Biochemist: The target is a cyclic nucleotide-binding domain-containing protein from Beijerinckiaceae.

Target sequence: MAMLAKLKSCRNLAGLSADALEGVSGLALDLFNYSNPRANVLTDDNTILSHFSDAEWTELLKVMERRRFAPGTLILEAGSSDRTLYIIAAGDVDVVATTTAGVQHLAVIGEGSVFGEMAFFDGGPRSADILARGEVEVLALQQDRFEQLVAWHPRIATKLLMDLGRVLSRRLRHVNQLV

Starting minibinder: DEEEDEEEFEELEEAVAATAGDGSARSKRMRFIRRILRRLRRIIRRFRSWYNIANSSPFTSEDARELKRYIRRVIRRLRRQARAYRRQLRALLQ

Structural biologist: Every structure and binding outcome here is a computational prediction, not a measurement.

Biochemist: Does changing the binder by R35L, A54V and L67I favour binding or disfavour it?

Structural biologist: It strongly disfavours predicted binding. In binder helix 3, Leu67 sits against target Val150, Pro154, Ala157 and Thr158. Isoleucine trades Val150 for target Leu161, and binder Ala64 loses Pro154. Branching near the backbone may fit poorly here, though the other changes, which alter no steady contact, could contribute.

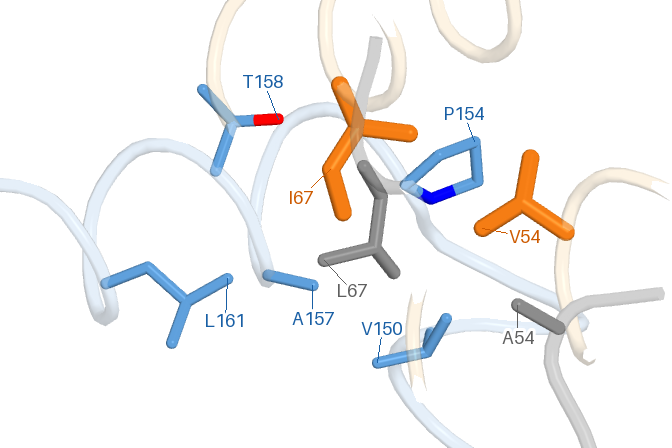
L67I and A54V near target Val150, Pro154 and Leu161, with old side chains gray, new ones orange and target residues blue. Only one of the repeated predictions is pictured each time, with dashes for its possible hydrogen bonds; some don't hold up in repeat predictions, and the text doesn't count them.

Biochemist: Does the S61K, L67A mutant bind less well than the parent sequence?

Structural biologist: Yes, much less well, by prediction. Ala67 reaches only target Pro154, probably leaving a hydrophobic patch underfilled. In the binder's loop, Lys61 loses serine's glancing contact with that proline. A new salt bridge from binder Glu66 to target Arg155 does not compensate.

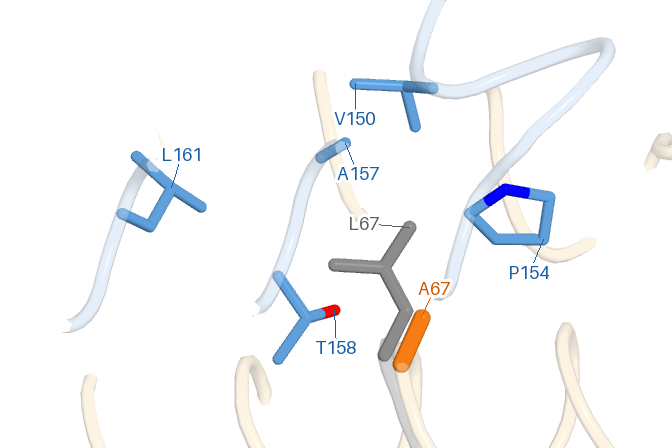
L67A beside target Val150, Pro154, Ala157 and Thr158.

Biochemist: Do F47K, D63P and R77K improve recognition of the target?

Structural biologist: No, predicted recognition worsens sharply, and the binder cannot be placed reliably. In the parent, helix 2's Phe47 rests on target Phe121, and Asp63 on target Pro154 and Arg155; Arg77 has no steady partner. Lysine could bring charge into an aromatic contact, and proline could disturb helix 3, but their effects cannot be separated.

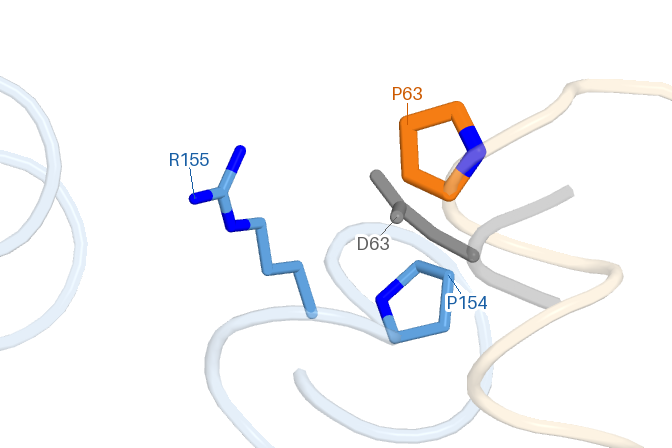
D63P, laid onto the parent's pose, near target Pro154 and Arg155.

Biochemist: Do I43M, R46Q and A82G help or hinder binding?

Structural biologist: Neither, the predictions suggest, so the parent stays. In helix 2, Met43 keeps isoleucine's contacts with target Phe121 and Asp122. Binder Arg46 hydrogen-bonds to target Gln143 and the Phe120 backbone, but lies near the target's equally positive Arg83. Neutral glutamine instead hydrogen-bonds to Arg83 and leans on Phe121. Binder Gly82 contacts nothing steadily, though glycine can weaken helices.

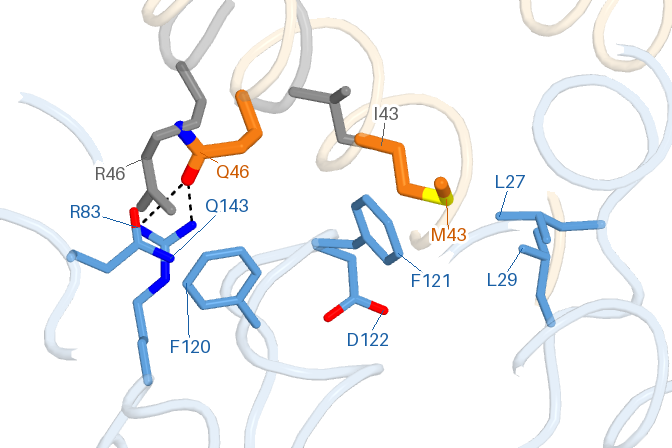
R46Q and I43M near target Arg83, Phe121, Asp122 and Gln143.

Biochemist: Is the R39T, L40W, W50I mutant a weaker binder than the parent?

Structural biologist: Yes, it is predicted to be far weaker, with no trustworthy placement. All three lie in helix 2. The parent's Arg39 only grazes target Asp122 and its Leu40 has no steady partner, whereas Trp50 spans target Phe120, Phe121, Phe146 and Leu161. Losing that broad ring is a plausible cause, as is added bulk at 40.

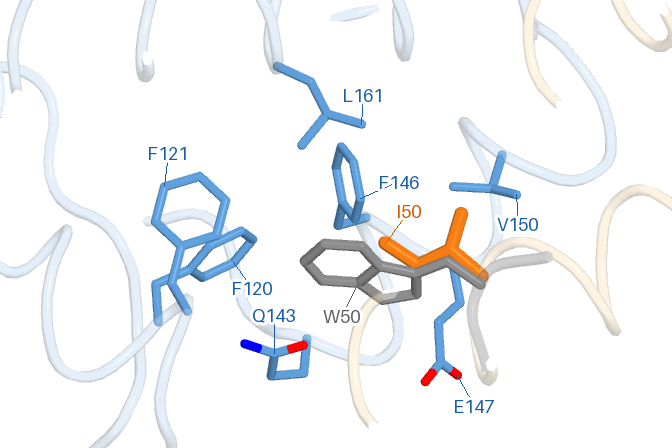
W50I, laid onto the parent's pose, among target Phe120, Phe121, Phe146 and Leu161.

Biochemist: Do I53A and L67Y confer better recognition?

Structural biologist: No, modelled recognition worsens. Late in helix 2, Ala53 keeps target Glu147 and Val150 but loses isoleucine's reach to Ala151. Tyr67 retains leucine's partners, yet binder Ala64 leaves target Pro154. Perhaps the ring props helix 3 away while alanine covers too little.

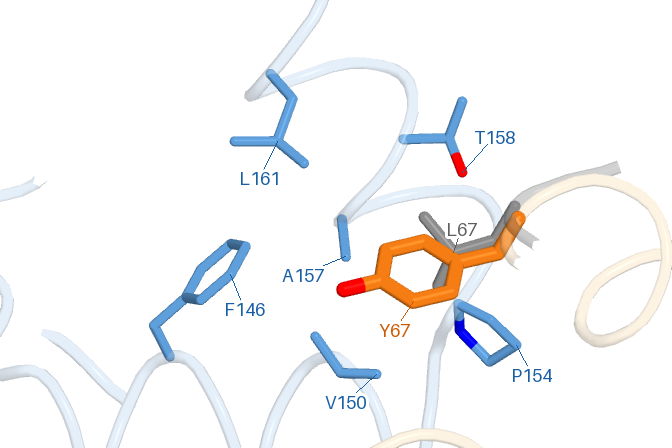
L67Y beside target Val150, Pro154, Ala157 and Thr158.

Biochemist: Is binding favoured or disfavoured by I43W, R46H and I53M?

Structural biologist: Heavily disfavoured, in the prediction, and no dependable arrangement emerges. Tryptophan might crowd target Phe121 and Asp122, histidine may not reproduce arginine's hydrogen bonds, and methionine reshapes the side chain facing target Val150. Any of these helix 2 changes could be responsible.

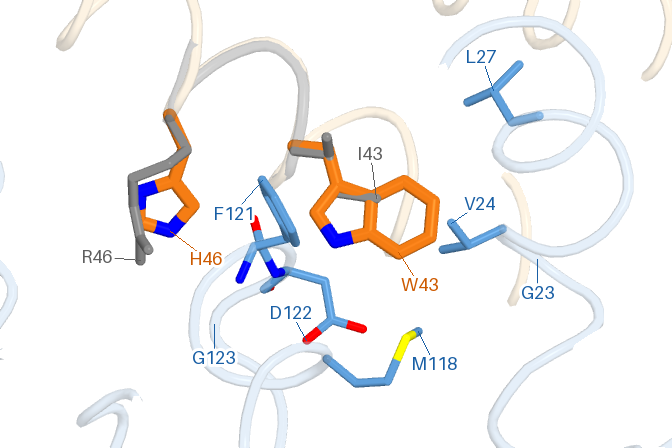
R46H and I43W, laid onto the parent's pose, near target Met118, Phe121 and Asp122.

Biochemist: Does the E13A, R46Q mutant bind less well than the parent?

Structural biologist: No, it is predicted to bind better, and becomes the parent sequence. Gln46 again replaces repulsion from target Arg83 with a hydrogen bond, and binder Phe32, Ile33 and Arg39 gain target Ala28, Val179 and Leu29, respectively. Charge relief probably helps, but R46Q brought no gain with its earlier companions. E13A, in helix 1, may matter despite lacking target contacts.

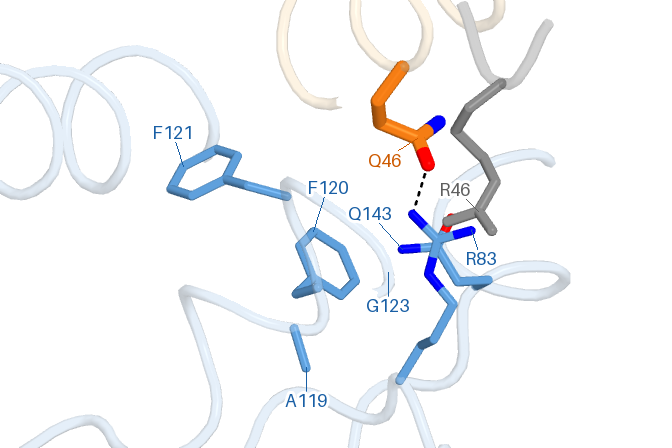
R46Q near target Arg83, Phe120, Phe121 and Gln143.

Biochemist: Do E14A and F59V improve recognition?

Structural biologist: No; predicted recognition is about unchanged, and neither is kept. In the loop, Phe59 now merely brushes target Ala151, while valine nestles against target Trp152 and Pro154. The binder shifts, its Leu40 gaining target Leu27 as its Phe32 and Ile33 lose Val179, so gains and losses may cancel. Position 14, in helix 1, has no steady partner.

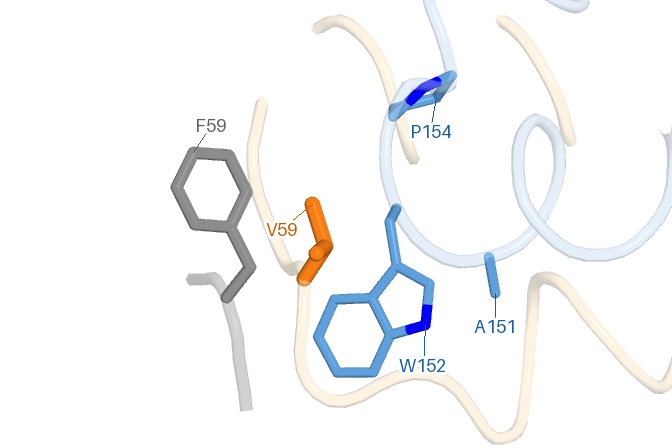
F59V beside target Ala151, Trp152 and Pro154.

Biochemist: Do A18E, K28R and R39S favour binding or disfavour it?

Structural biologist: They favour predicted binding, and this mutant becomes the parent. Early in helix 2, Arg28 forms a salt bridge with target Asp19 that lysine did not. Ser39 gives up arginine's bridges to target Asp30 and Asp122 but hydrogen-bonds to Asp122. Binder Arg35 gains the backbone of target Leu21 and Val24, and Trp50 reaches target Val150. The smaller serine may let the helix settle, though no change is isolated, including Glu18, which has no steady contact.

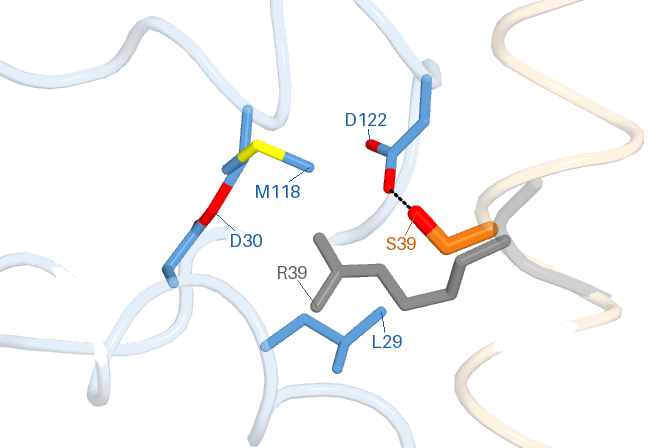
R39S near target Leu29, Asp30, Met118 and Asp122.

Biochemist: Does the R35Q, R38D mutant bind less well than this parent?

Structural biologist: No, about as well, by prediction; the parent stays. Gln35 drops arginine's hydrogen bonds to the target backbone, and its helix 2 neighbour at 38 has no steady partner in either form. Those bonds look dispensable, perhaps because water can replace them.

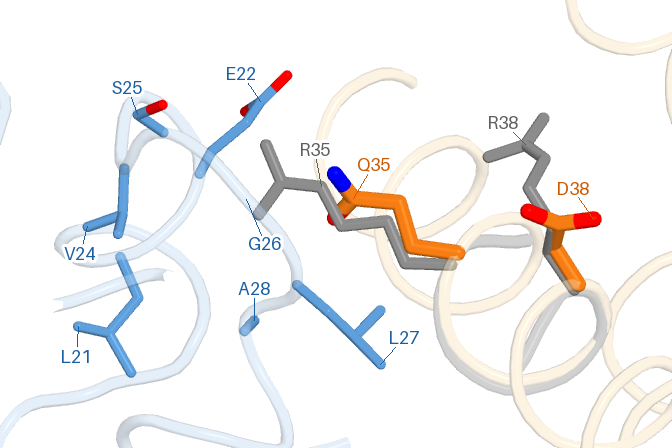
R35Q and R38D near target Leu21, Glu22 and Val24.

Biochemist: Does R35Q with R77Y improve recognition?

Structural biologist: No; modelled recognition holds level, so neither is adopted. Gln35 now rests on target Gly26. In helix 3, Tyr77 exchanges arginine's hydrogen bond to target Ser169 for packing against target Leu172, apparently a fair trade of polar for hydrophobic contact.

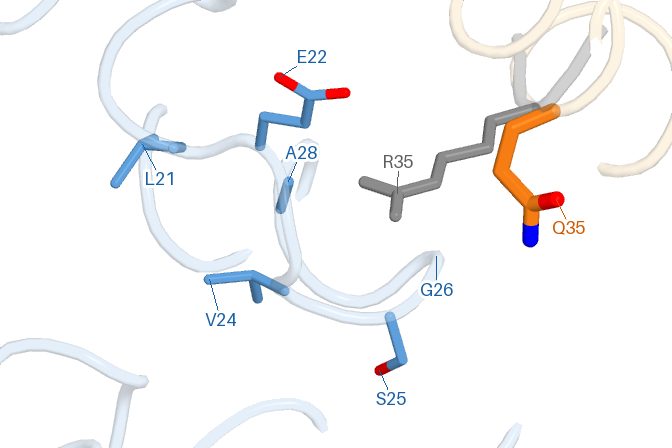
R35Q near target Leu21, Val24 and Gly26.

Biochemist: Do R29K, F59V and A84F help binding or hurt it?

Structural biologist: Neither, it seems from the prediction, and the parent stands. In helix 2, Lys29 packs against target Val179 and hydrogen-bonds to its backbone, where arginine only skimmed it. Val59 again meets target Trp152 and Pro154, while helix 3's Phe84 finds no partner. Extra contacts at the edges evidently need not pay.

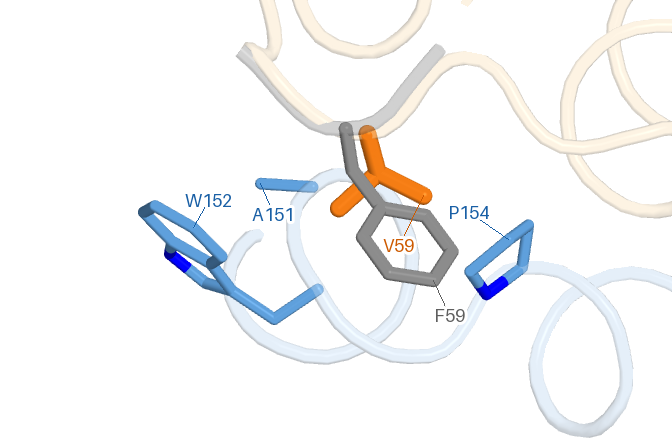
F59V next to target Ala151, Trp152 and Pro154.

Biochemist: Is the F32W, R35M, L67Y mutant the weaker binder?

Structural biologist: Yes, its expected binding is far weaker. In helix 2, Phe32 covers target Val175, Leu178 and Val179; tryptophan keeps only Val175 and adds Asn176. Met35 loses the backbone bonds, and Tyr67 adds target Leu161. The binder shifts, parting its Arg31 from target Glu22 and its Ile36 from Val175. Larger rings at both ends may unseat it.

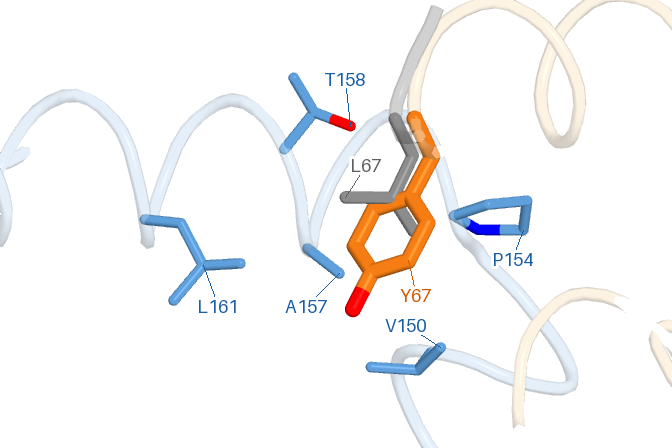
L67Y among target Val150, Pro154, Thr158 and Leu161.

Biochemist: Do I33K, R35Q and I43F confer improved recognition?

Structural biologist: No, computed recognition falls steeply. Lys33 scarcely reaches target Val179, which isoleucine covered, and binder Phe32 loses target Leu178. Phe43 adds target Met118 to isoleucine's partners, but may be too bulky. Since R35Q was tolerated before, I suspect the lysine, the phenylalanine or both.

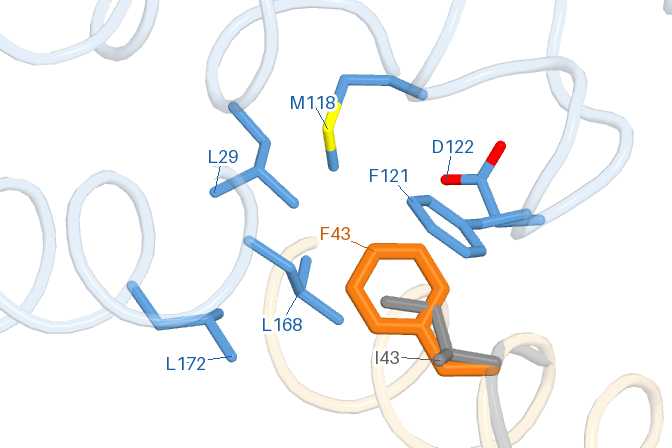
I43F among target Met118, Phe121, Asp122 and Leu168.

Biochemist: Do E10F and R72Q favour or disfavour binding?

Structural biologist: They disfavour it, in the model. Neither position, in helices 1 and 3, touches the target steadily before or after. Yet binder Arg28 and Arg31 lose their salt bridges to target Asp19 and Glu22, and binder Phe32 loses target Leu178. Direct contacts do not explain why.

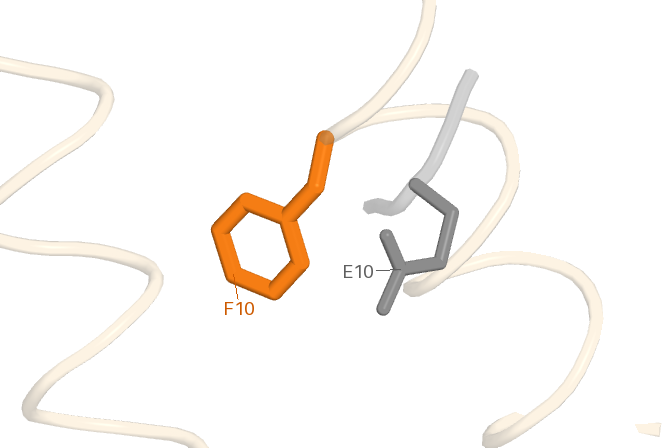
E10F, with no target residue close enough to draw.

Biochemist: Does the Q46M, W50Y, L78F mutant bind less well than the parent?

Structural biologist: Yes, far less well, by prediction. Met46 packs against target Phe121 and Gln143 but loses the hydrogen bond to Arg83. Tyr50 hydrogen-bonds to Gln143 but no longer reaches target Phe120. In helix 3, Phe78 presses on target Leu168 and Leu172, where leucine just grazed Leu172. Those gains may not offset the central losses, and binder Phe32 and Ile33 lose contacts too.

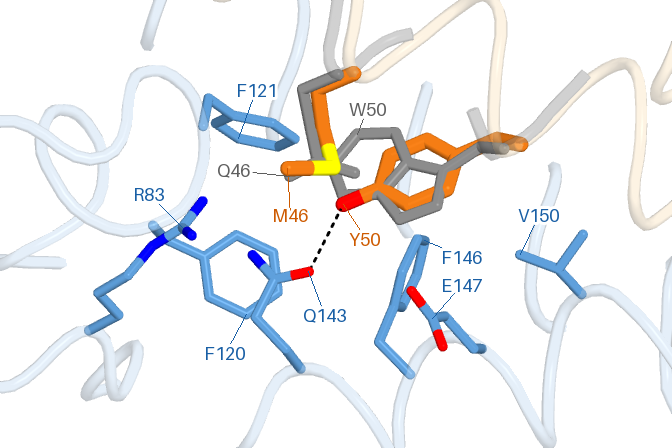
W50Y and Q46M near target Arg83, Phe120, Phe121 and Gln143.

Biochemist: Do F32K, L78F and Y85F improve recognition?

Structural biologist: No, predicted recognition declines. Lys32 keeps only target Val179, and charge probably suits that hydrophobic patch poorly. Phe78 again meets target Leu168 and Leu172. Further along helix 3, Phe85 lacks the hydroxyl that bonded to target Asn176, though binder Gln88 takes up that partner. The salt bridges from binder Arg28 and Arg31 also disappear.

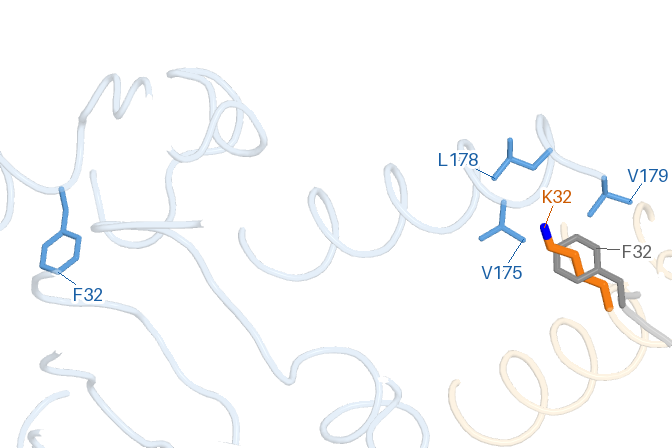
Binder F32K near target Val175, Leu178, Val179 and the target's own Phe32.

Biochemist: Which design comes out best overall?

Structural biologist: The one carrying E13A, A18E, K28R, R39S and R46Q. It is predicted to bind better than the start, with a confidently modelled interface.

Final sequence: DEEEDEEEFEELAEAVAETAGDGSARSRRMRFIRRILRSLRRIIRQFRSWYNIANSSPFTSEDARELKRYIRRVIRRLRRQARAYRRQLRALLQ

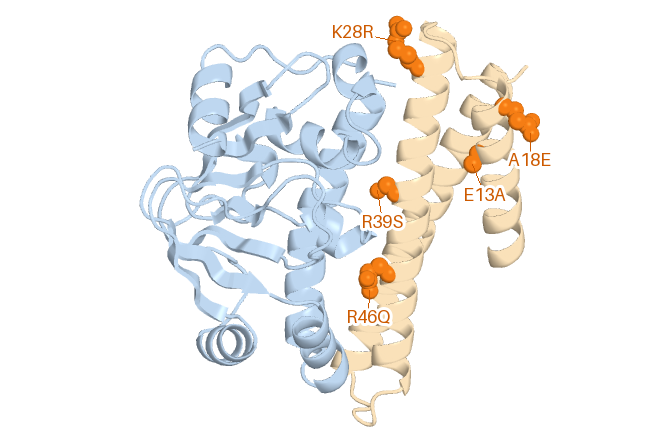
The whole final complex, with the target pale blue, the binder pale orange and side chains differing from the start as orange spheres.

Biochemist: What does this target want from a binder?

Structural biologist: The predictions favour closely fitted hydrophobic side chains on helices 2 and 3, though every mutant combines changes, so individual preferences are inferred. Binder Trp50 and Phe47 cover the aromatic patch around target Phe121, with isoleucine, or possibly methionine, at 43. Binder Ile53 and Leu67 fit around target Val150, while Phe32 and Ile33 cover the target's C-terminal end.

Around that core, they favour neutral, polar Gln46 facing target Arg83, small Ser39 facing target Asp122, and Arg28 and Arg31 opposite target Asp19 and Glu22. Binder positions 29, 35, 38, 59 and 77 appear to allow alternatives. The predictions argue against lysine at 32, 33 or 47, large rings at 43, proline at 63, shrinking Trp50 and replacing Leu67.